Designing a minibinder against archaeal ribosomal protein L24

The surface this binder covered on archaeal 50S ribosomal protein L24 was rich in arginine and lysine, with small nonpolar patches among the charges. The binder, a helical protein of 89 residues, lay against it mainly with its second and third helices. Every structure and binding outcome here came from computation, and nothing was measured.

Target sequence: MSIKPKKQRKAQSQAPAHKRSEAIVSPLSKELRSRHKRRNIRLIVGDKVKVMRGSMKGKSGVVRTVKVKDQKVLIEGIDRGKKDGSRALIPLHPSNLQIIDIKLDDKLRIKRK

Starting binder: DPEVERLIRANVGRVTREFDRLARRYPDDDEAILGDVTDFIVDLLEANGVTEDRNEEMFWDVNSELMQMMQARLRGHRRRRARRRARNQ

The predicted pose of the binder on its target:
Amino acid sequence: MSIKPKKQRKAQSQAPAHKRSEAIVSPLSKELRSRHKRRNIRLIVGDKVKVMRGSMKGKSGVVRTVKVKDQKVLIEGIDRGKKDGSRALIPLHPSNLQIIDIKLDDKLRIKRK
Amino acid sequence: DPEVERLIRANVGRVTREFDRLARRYPDDDEAILGDVTDFIVDLLEANGVTEDRNEEMFWDVNSELMQMMQARLRGHRRRRARRRARNQ
Repeated sequence: MSIKPKKQRKAQSQAPAHKRSEAIVSPLSKELRSRHKRRNIRLIVGDKVKVMRGSMKGKSGVVRTVKVKDQKVLIEGIDRGKKDGSRALIPLHPSNLQIIDIKLDDKLRIKRK
Repeated sequence: DPEVERLIRANVGRVTREFDRLARRYPDDDEAILGDVTDFIVDLLEANGVTEDRNEEMFWDVNSELMQMMQARLRGHRRRRARRRARNQ
């Protein structure tokens, strides 16, 4: 039985620990899970998501803002009307979102395993 | 939904213990913690006969609630980590 080197926290000089440690994660769609062999990934601006729970269930759109500190996501086209007639994007919890299309221009997004 | 509530109550303790184990193992890697606890939750739901394909609404209801609880727990972990890093610099 061979023991591989551990991969915990040894890459701090190559990928800053605070960048990796301050992430929002959302589940991938079935197609993306099969293609990339993982169930979830860091969510970034520009990803396309579908709302799976809540009053906006079934709607989809492109992520406009990721509020990592608040664990909230704002999605283009998913808003509500206010009493004064303006519209406000609805902050959504990433656990209620499924990623249905991703940008693959960040090589570090997929290499984690 | 009483079945959703039952599944959450039945599994939240085990999920919490796994989160704490992962947070100790990967103290500086939120993606690893959240990713691995999500896999653990999916495995628990599958053991209870609940999968995304078979029980989509129940799967998302339970998975999302457990993950929201774990992300709230992560907030405390991140605060402690940020204070430790500021003290070390």

Each candidate was built on the current lead, initially the starting binder, and compared with it.

The first candidate, D39T, was predicted to come out far behind the current lead. The binder's Asp39, in helix 2, had only grazed the target's Arg39 and Asn40. Threonine packed against that arginine and hydrogen bonded to the asparagine, so the contacts alone did not explain the drop. Removing a negative charge beside such a basic surface may have been the cost.

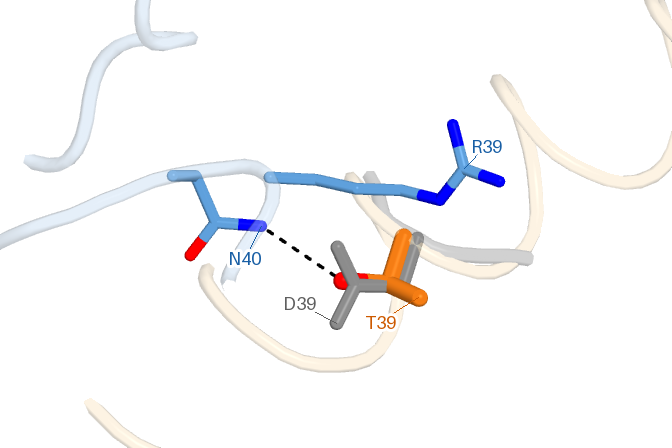
D39T near the target's Arg39 and Asn40, with the old binder laid onto the new pose, the old side chain gray, the new one orange and target residues blue. The close-ups each come from a single predicted structure, whose polar contacts are dashed; a bond that most other predictions lack is treated as absent in the text.

For D30P, the predicted binding outlook was negative. At the start of helix 2, Asp30 had rested on the target's Ser21. Proline lay against the target's Ala23 instead, and the binder's Gly35 lost its backbone hydrogen bond to the target's Asn40. Proline is uncharged and restricts the backbone, and either property could have mattered.

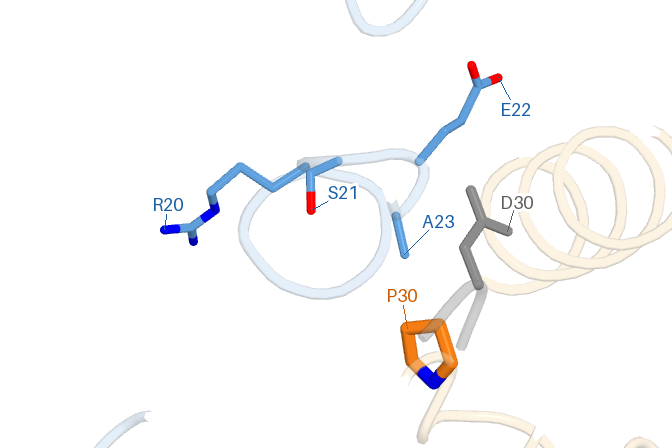
D30P beside target residues Arg20, Ser21, Glu22 and Ala23.

With E31I and N63Q together, the modelled interaction gained strength, and this candidate became the current lead. In helix 2, Glu31 had formed salt bridges with the target's Arg38 and Arg42. Isoleucine gave those up, packed against the target's Arg20, Ala23, Val25 and Arg42, and joined the binder's Asp30 in backbone hydrogen bonding to Arg20. In helix 3, Asn63 had made no steady contact, and glutamine only brushed the target's Pro27. Most new contacts clustered around position 31, but neither change could be credited alone.

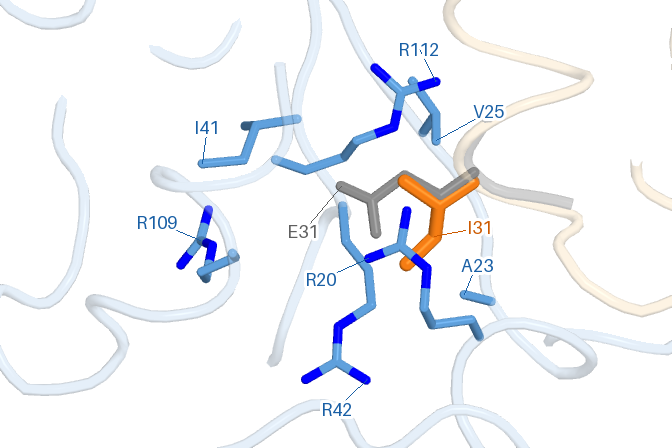
E31I among target residues Arg20, Ala23, Val25, Ile41, Arg42, Arg109 and Arg112.

According to the prediction, W60T bound far worse than the current lead. Trp60, in helix 3, had spread its rings across the target's Pro27, Met52, Arg53, Leu97 and Gln98. Threonine reached only Arg53, and the binder's Ser64 lost its hydrogen bond to the target's Asn96. A small polar side chain apparently could not cover this largely nonpolar patch.

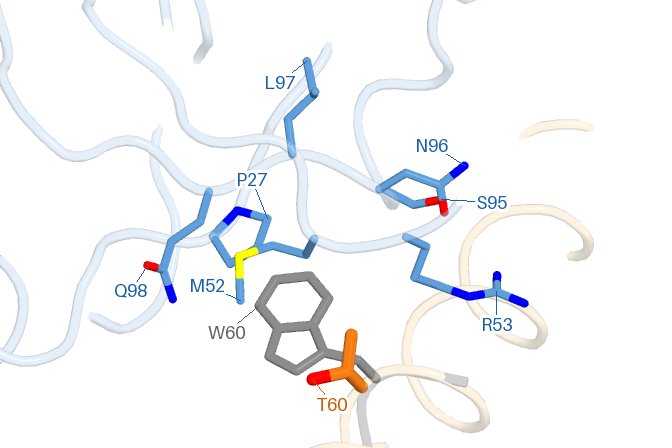
W60T with target residues Pro27, Met52, Arg53, Ser95, Asn96, Leu97 and Gln98.

The pair D29L and E65R was expected to fall far behind. Asp29, in the loop before helix 2, had formed a salt bridge with the target's Arg20, whereas leucine made no steady contact, and the neighboring backbone bonds to Arg20 disappeared too. In helix 3, Arg65 still touched the target's Arg53 but replaced a salt bridge with like charges. Both changes made the binder more positive, plausibly a poor match for this surface.

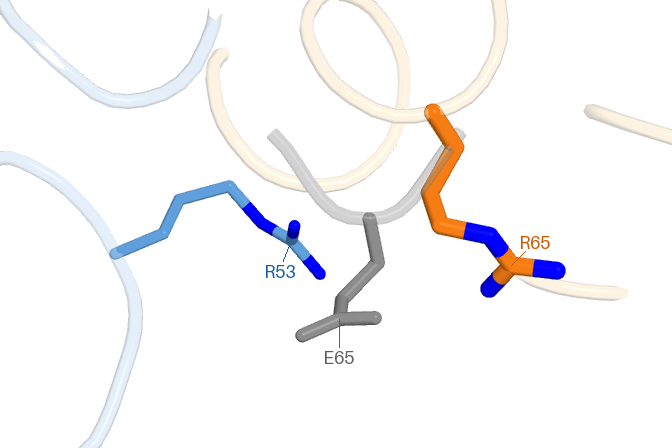
E65R next to the target's Arg53.

G35E with F59V had a negative outlook for predicted binding. Gly35 in helix 2 had barely met the target, while glutamate formed a salt bridge with its Arg38 and packed on its Asn40. In helix 3, valine lost the faint contact Phe59 had made with the target's Arg39. The binder's Ile31 also came off the target's Val25. Crowding at position 35 or lost bulk at 59 may have outweighed the added charge pairing.

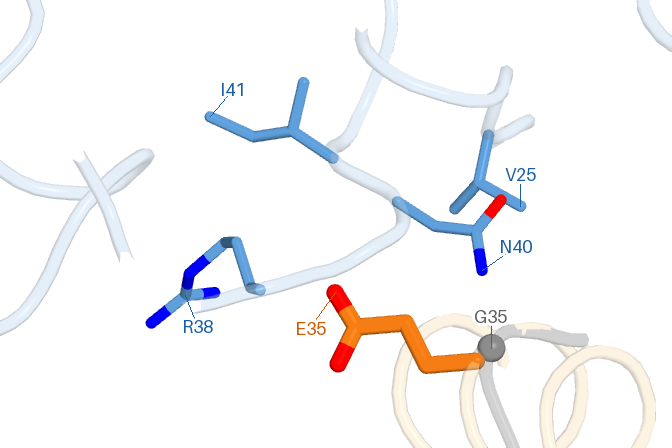
G35E with target residues Val25, Arg38, Asn40 and Ile41.

Combining D30S and R85Q cost the modelled interaction a great deal of strength. Ser30 only grazed the target's Arg20 and Ser21, and the backbone bonds from binder positions 30 and 31 to Arg20 were lost. Near the end of helix 3, glutamine gave up Arg85's slight contact with the target's Ser21. As with proline, losing the acid at 30 was a possible cause, though the second change clouded that reading.

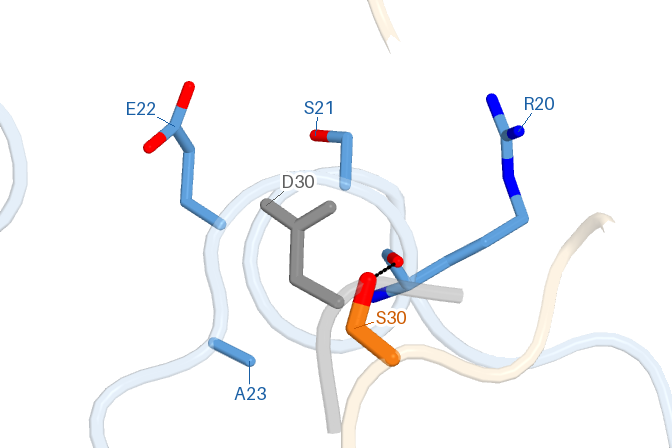
D30S beside target residues Arg20, Ser21, Glu22 and Ala23.

T38L was predicted to bind better, and it became the current lead, retaining E31I and N63Q. Thr38 in helix 2 had packed only on the target's Asn40. Leucine kept that contact and also reached the target's Pro27, while the binder's Gly35 regained its backbone bond to Asn40. The longer nonpolar side chain probably helped by extending the packing around the proline that the binder's Trp60 also touched.

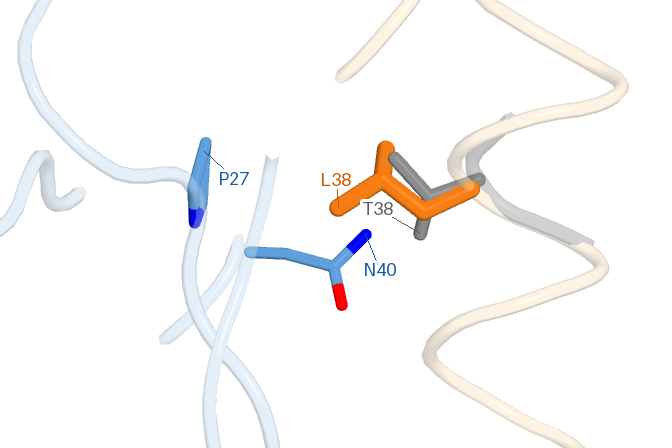
T38L against the target's Pro27 and Asn40.

The reversal I31E came out level with the current lead in the prediction, so isoleucine stayed. Glutamate recovered the salt bridges to the target's Arg38 and Arg42 but gave up the contacts with its Arg20 and Ala23. Charge pairing and nonpolar packing seemed to be comparable options here, at least with Leu38 in the binder.

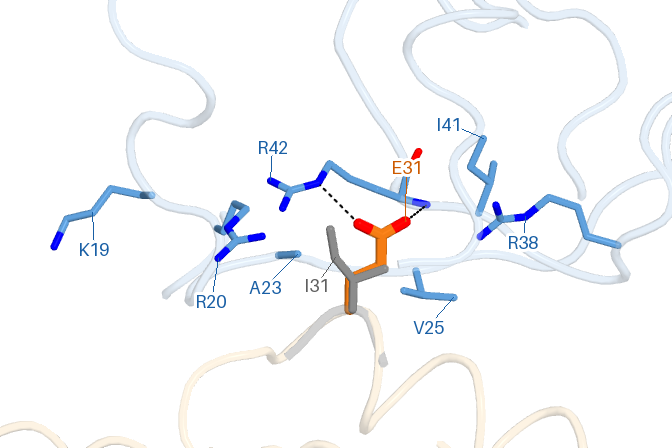
I31E among target residues Lys19, Arg20, Ala23, Val25, Arg38, Ile41 and Arg42.

For D30E with I31Q, the computed binding outlook was neutral, and neither was kept. Glu30 moved its backbone bond from the target's Arg20 to Ser21 and hydrogen bonded to the Ala23 backbone, though it sat near the like charge of the target's Glu22. Gln31 traded isoleucine's wider packing for a hydrogen bond to the target's Arg42. New polar contacts may have compensated for those lost, and position 30 remained acidic.

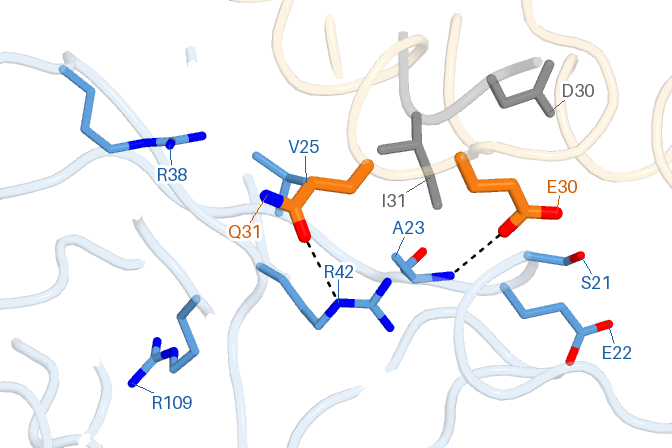
I31Q and D30E with target residues Ser21, Glu22, Ala23, Val25, Arg38, Arg42 and Arg109.

The modelled interaction weakened sharply with I31F and L34K. Phenylalanine packed widely, including on the target's Val25, Ile41 and Arg112, but the backbone bonds to its Arg20 were lost. One turn along helix 2, Leu34 had covered the target's Ile24 and Val25. Lysine kept Val25 and bonded to the target's Ala23 backbone, but left Ile24. A charge on this nonpolar spot, an oversized ring, or both could have been responsible.

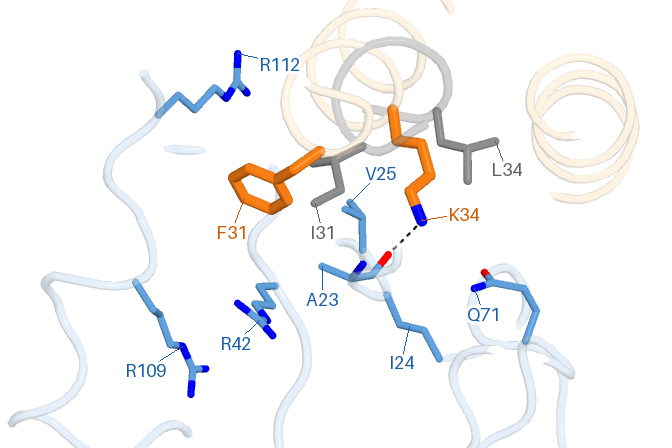
I31F and L34K with target residues Ala23, Ile24, Val25, Arg42, Gln71, Arg109 and Arg112.

According to the prediction, G13D bound much like the current lead and was not retained. Neither residue at this helix 1 position made steady contact with the target, suggesting that negative charge did little away from the interface.

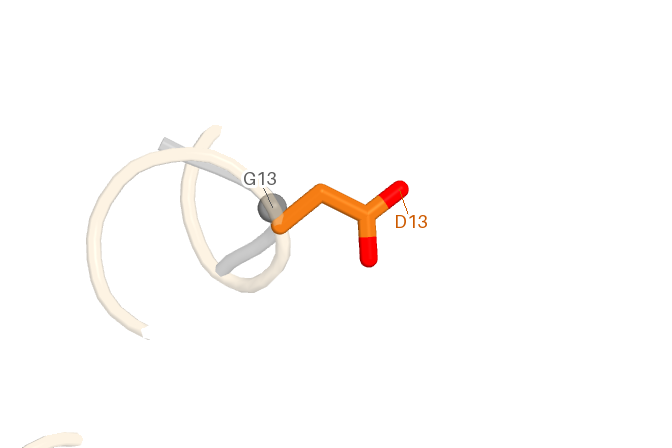
G13D, with no target residue close enough to draw.

A32Q with D39E, both in helix 2, was also expected to finish level, leaving the lead unchanged. Ala32 had barely touched the target, whereas glutamine packed on its Lys111 and Arg112 and bonded to the latter's backbone. The binder's Asp39 by now had a hydrogen bond to the target's Asn40 and a salt bridge with Lys113. Glutamate paired with the target's Lys111 instead. Unlike threonine, it preserved the charge, which fitted a preference for an acid here.

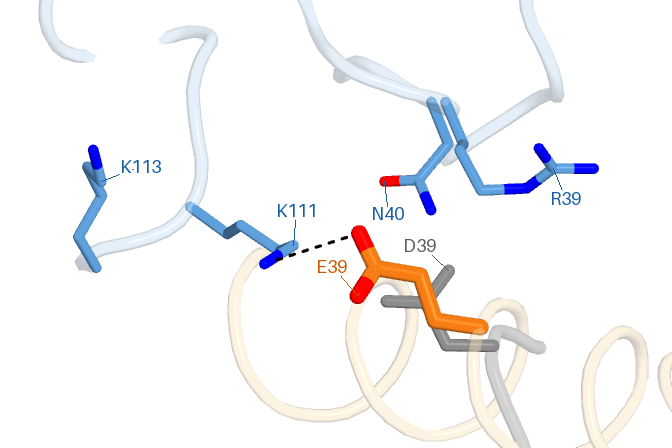
D39E with target residues Arg39, Asn40, Lys111 and Lys113.

The predicted outlook for L38Y was neutral, so leucine remained. Tyrosine kept the packing on the target's Pro27 and Asn40 and added its Arg39. Reaching the proline seemed to be what counted, with no evident reward for further bulk.

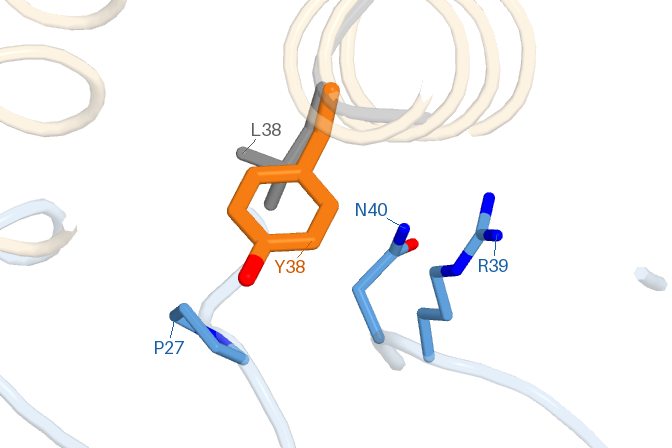
L38Y against target residues Pro27, Arg39 and Asn40.

With R54E, the modelled interaction held its strength, and the lead stood. This position, in the loop before helix 3, had no steady target contact before or after, which probably explained why even a charge reversal mattered so little.

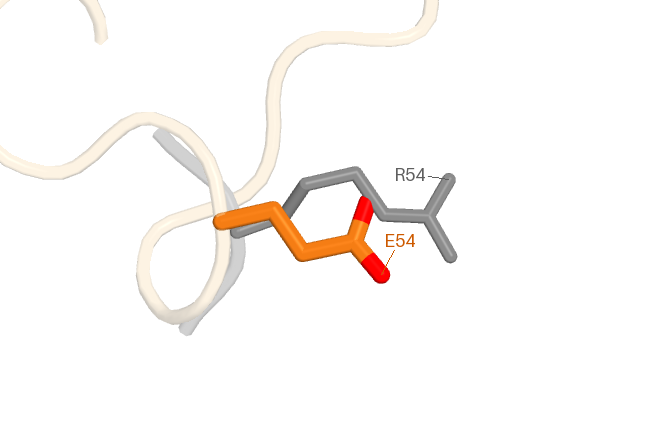
R54E, with no target residue near enough to show.

E65Q was predicted to bind about the same and was not adopted. Glutamine lost Glu65's salt bridge and only skimmed the target's Arg53, so that bridge appeared dispensable, perhaps because the binder's Asp61 also paired with Arg53. The earlier drop with D29L and E65R therefore more likely reflected the introduced arginine or the change at 29.

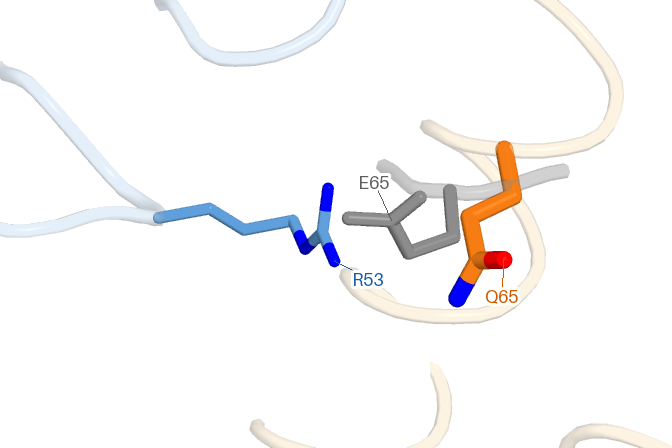
E65Q next to the target's Arg53.

The best design overall carried E31I, T38L and N63Q. It was predicted to bind far better than the starting binder, with a confidently modelled interface.

Final binder: DPEVERLIRANVGRVTREFDRLARRYPDDDIAILGDVLDFIVDLLEANGVTEDRNEEMFWDVQSELMQMMQARLRGHRRRRARRRARNQ

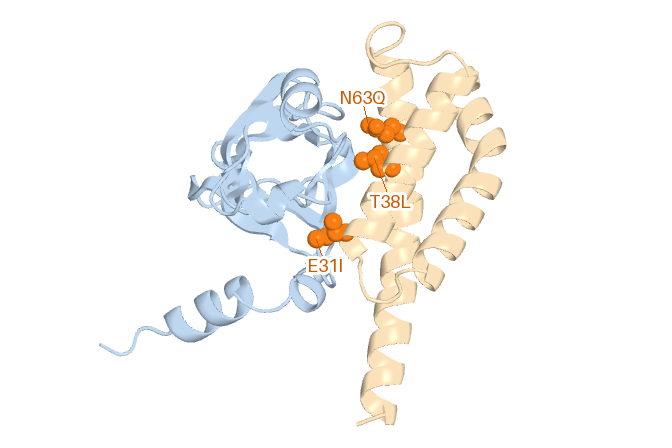
The whole final complex, with the target pale blue, the binder pale orange and side chains that differ from the start as orange spheres.

Taken together, the predictions favored nonpolar packing surrounded by acidic side chains. The clearest preferences were the binder's Trp60 over the target's Pro27, Met52 and Leu97, and leucine or tyrosine at binder position 38 reaching Pro27. Leu34 over the target's Ile24 and Val25 looked worth keeping, although it was never changed alone. Acids appeared preferable at binder positions 30 and 39, while position 31 accepted isoleucine, glutamate or, alongside Glu30, glutamine. The binder's Glu52, Asp53 and Asp61 paired with the target's Arg33, Lys30 and Arg53, and its Ser64 and Gln68 hydrogen bonded to the target's Ser95, but none of these was varied.

The predictions argued against shrinking Trp60, putting proline at 30 or threonine at 39, and, less certainly, adding positive charge at 34 or 65. Extra contacts did not reliably improve predicted binding, and neither did acids that had no partner on the target.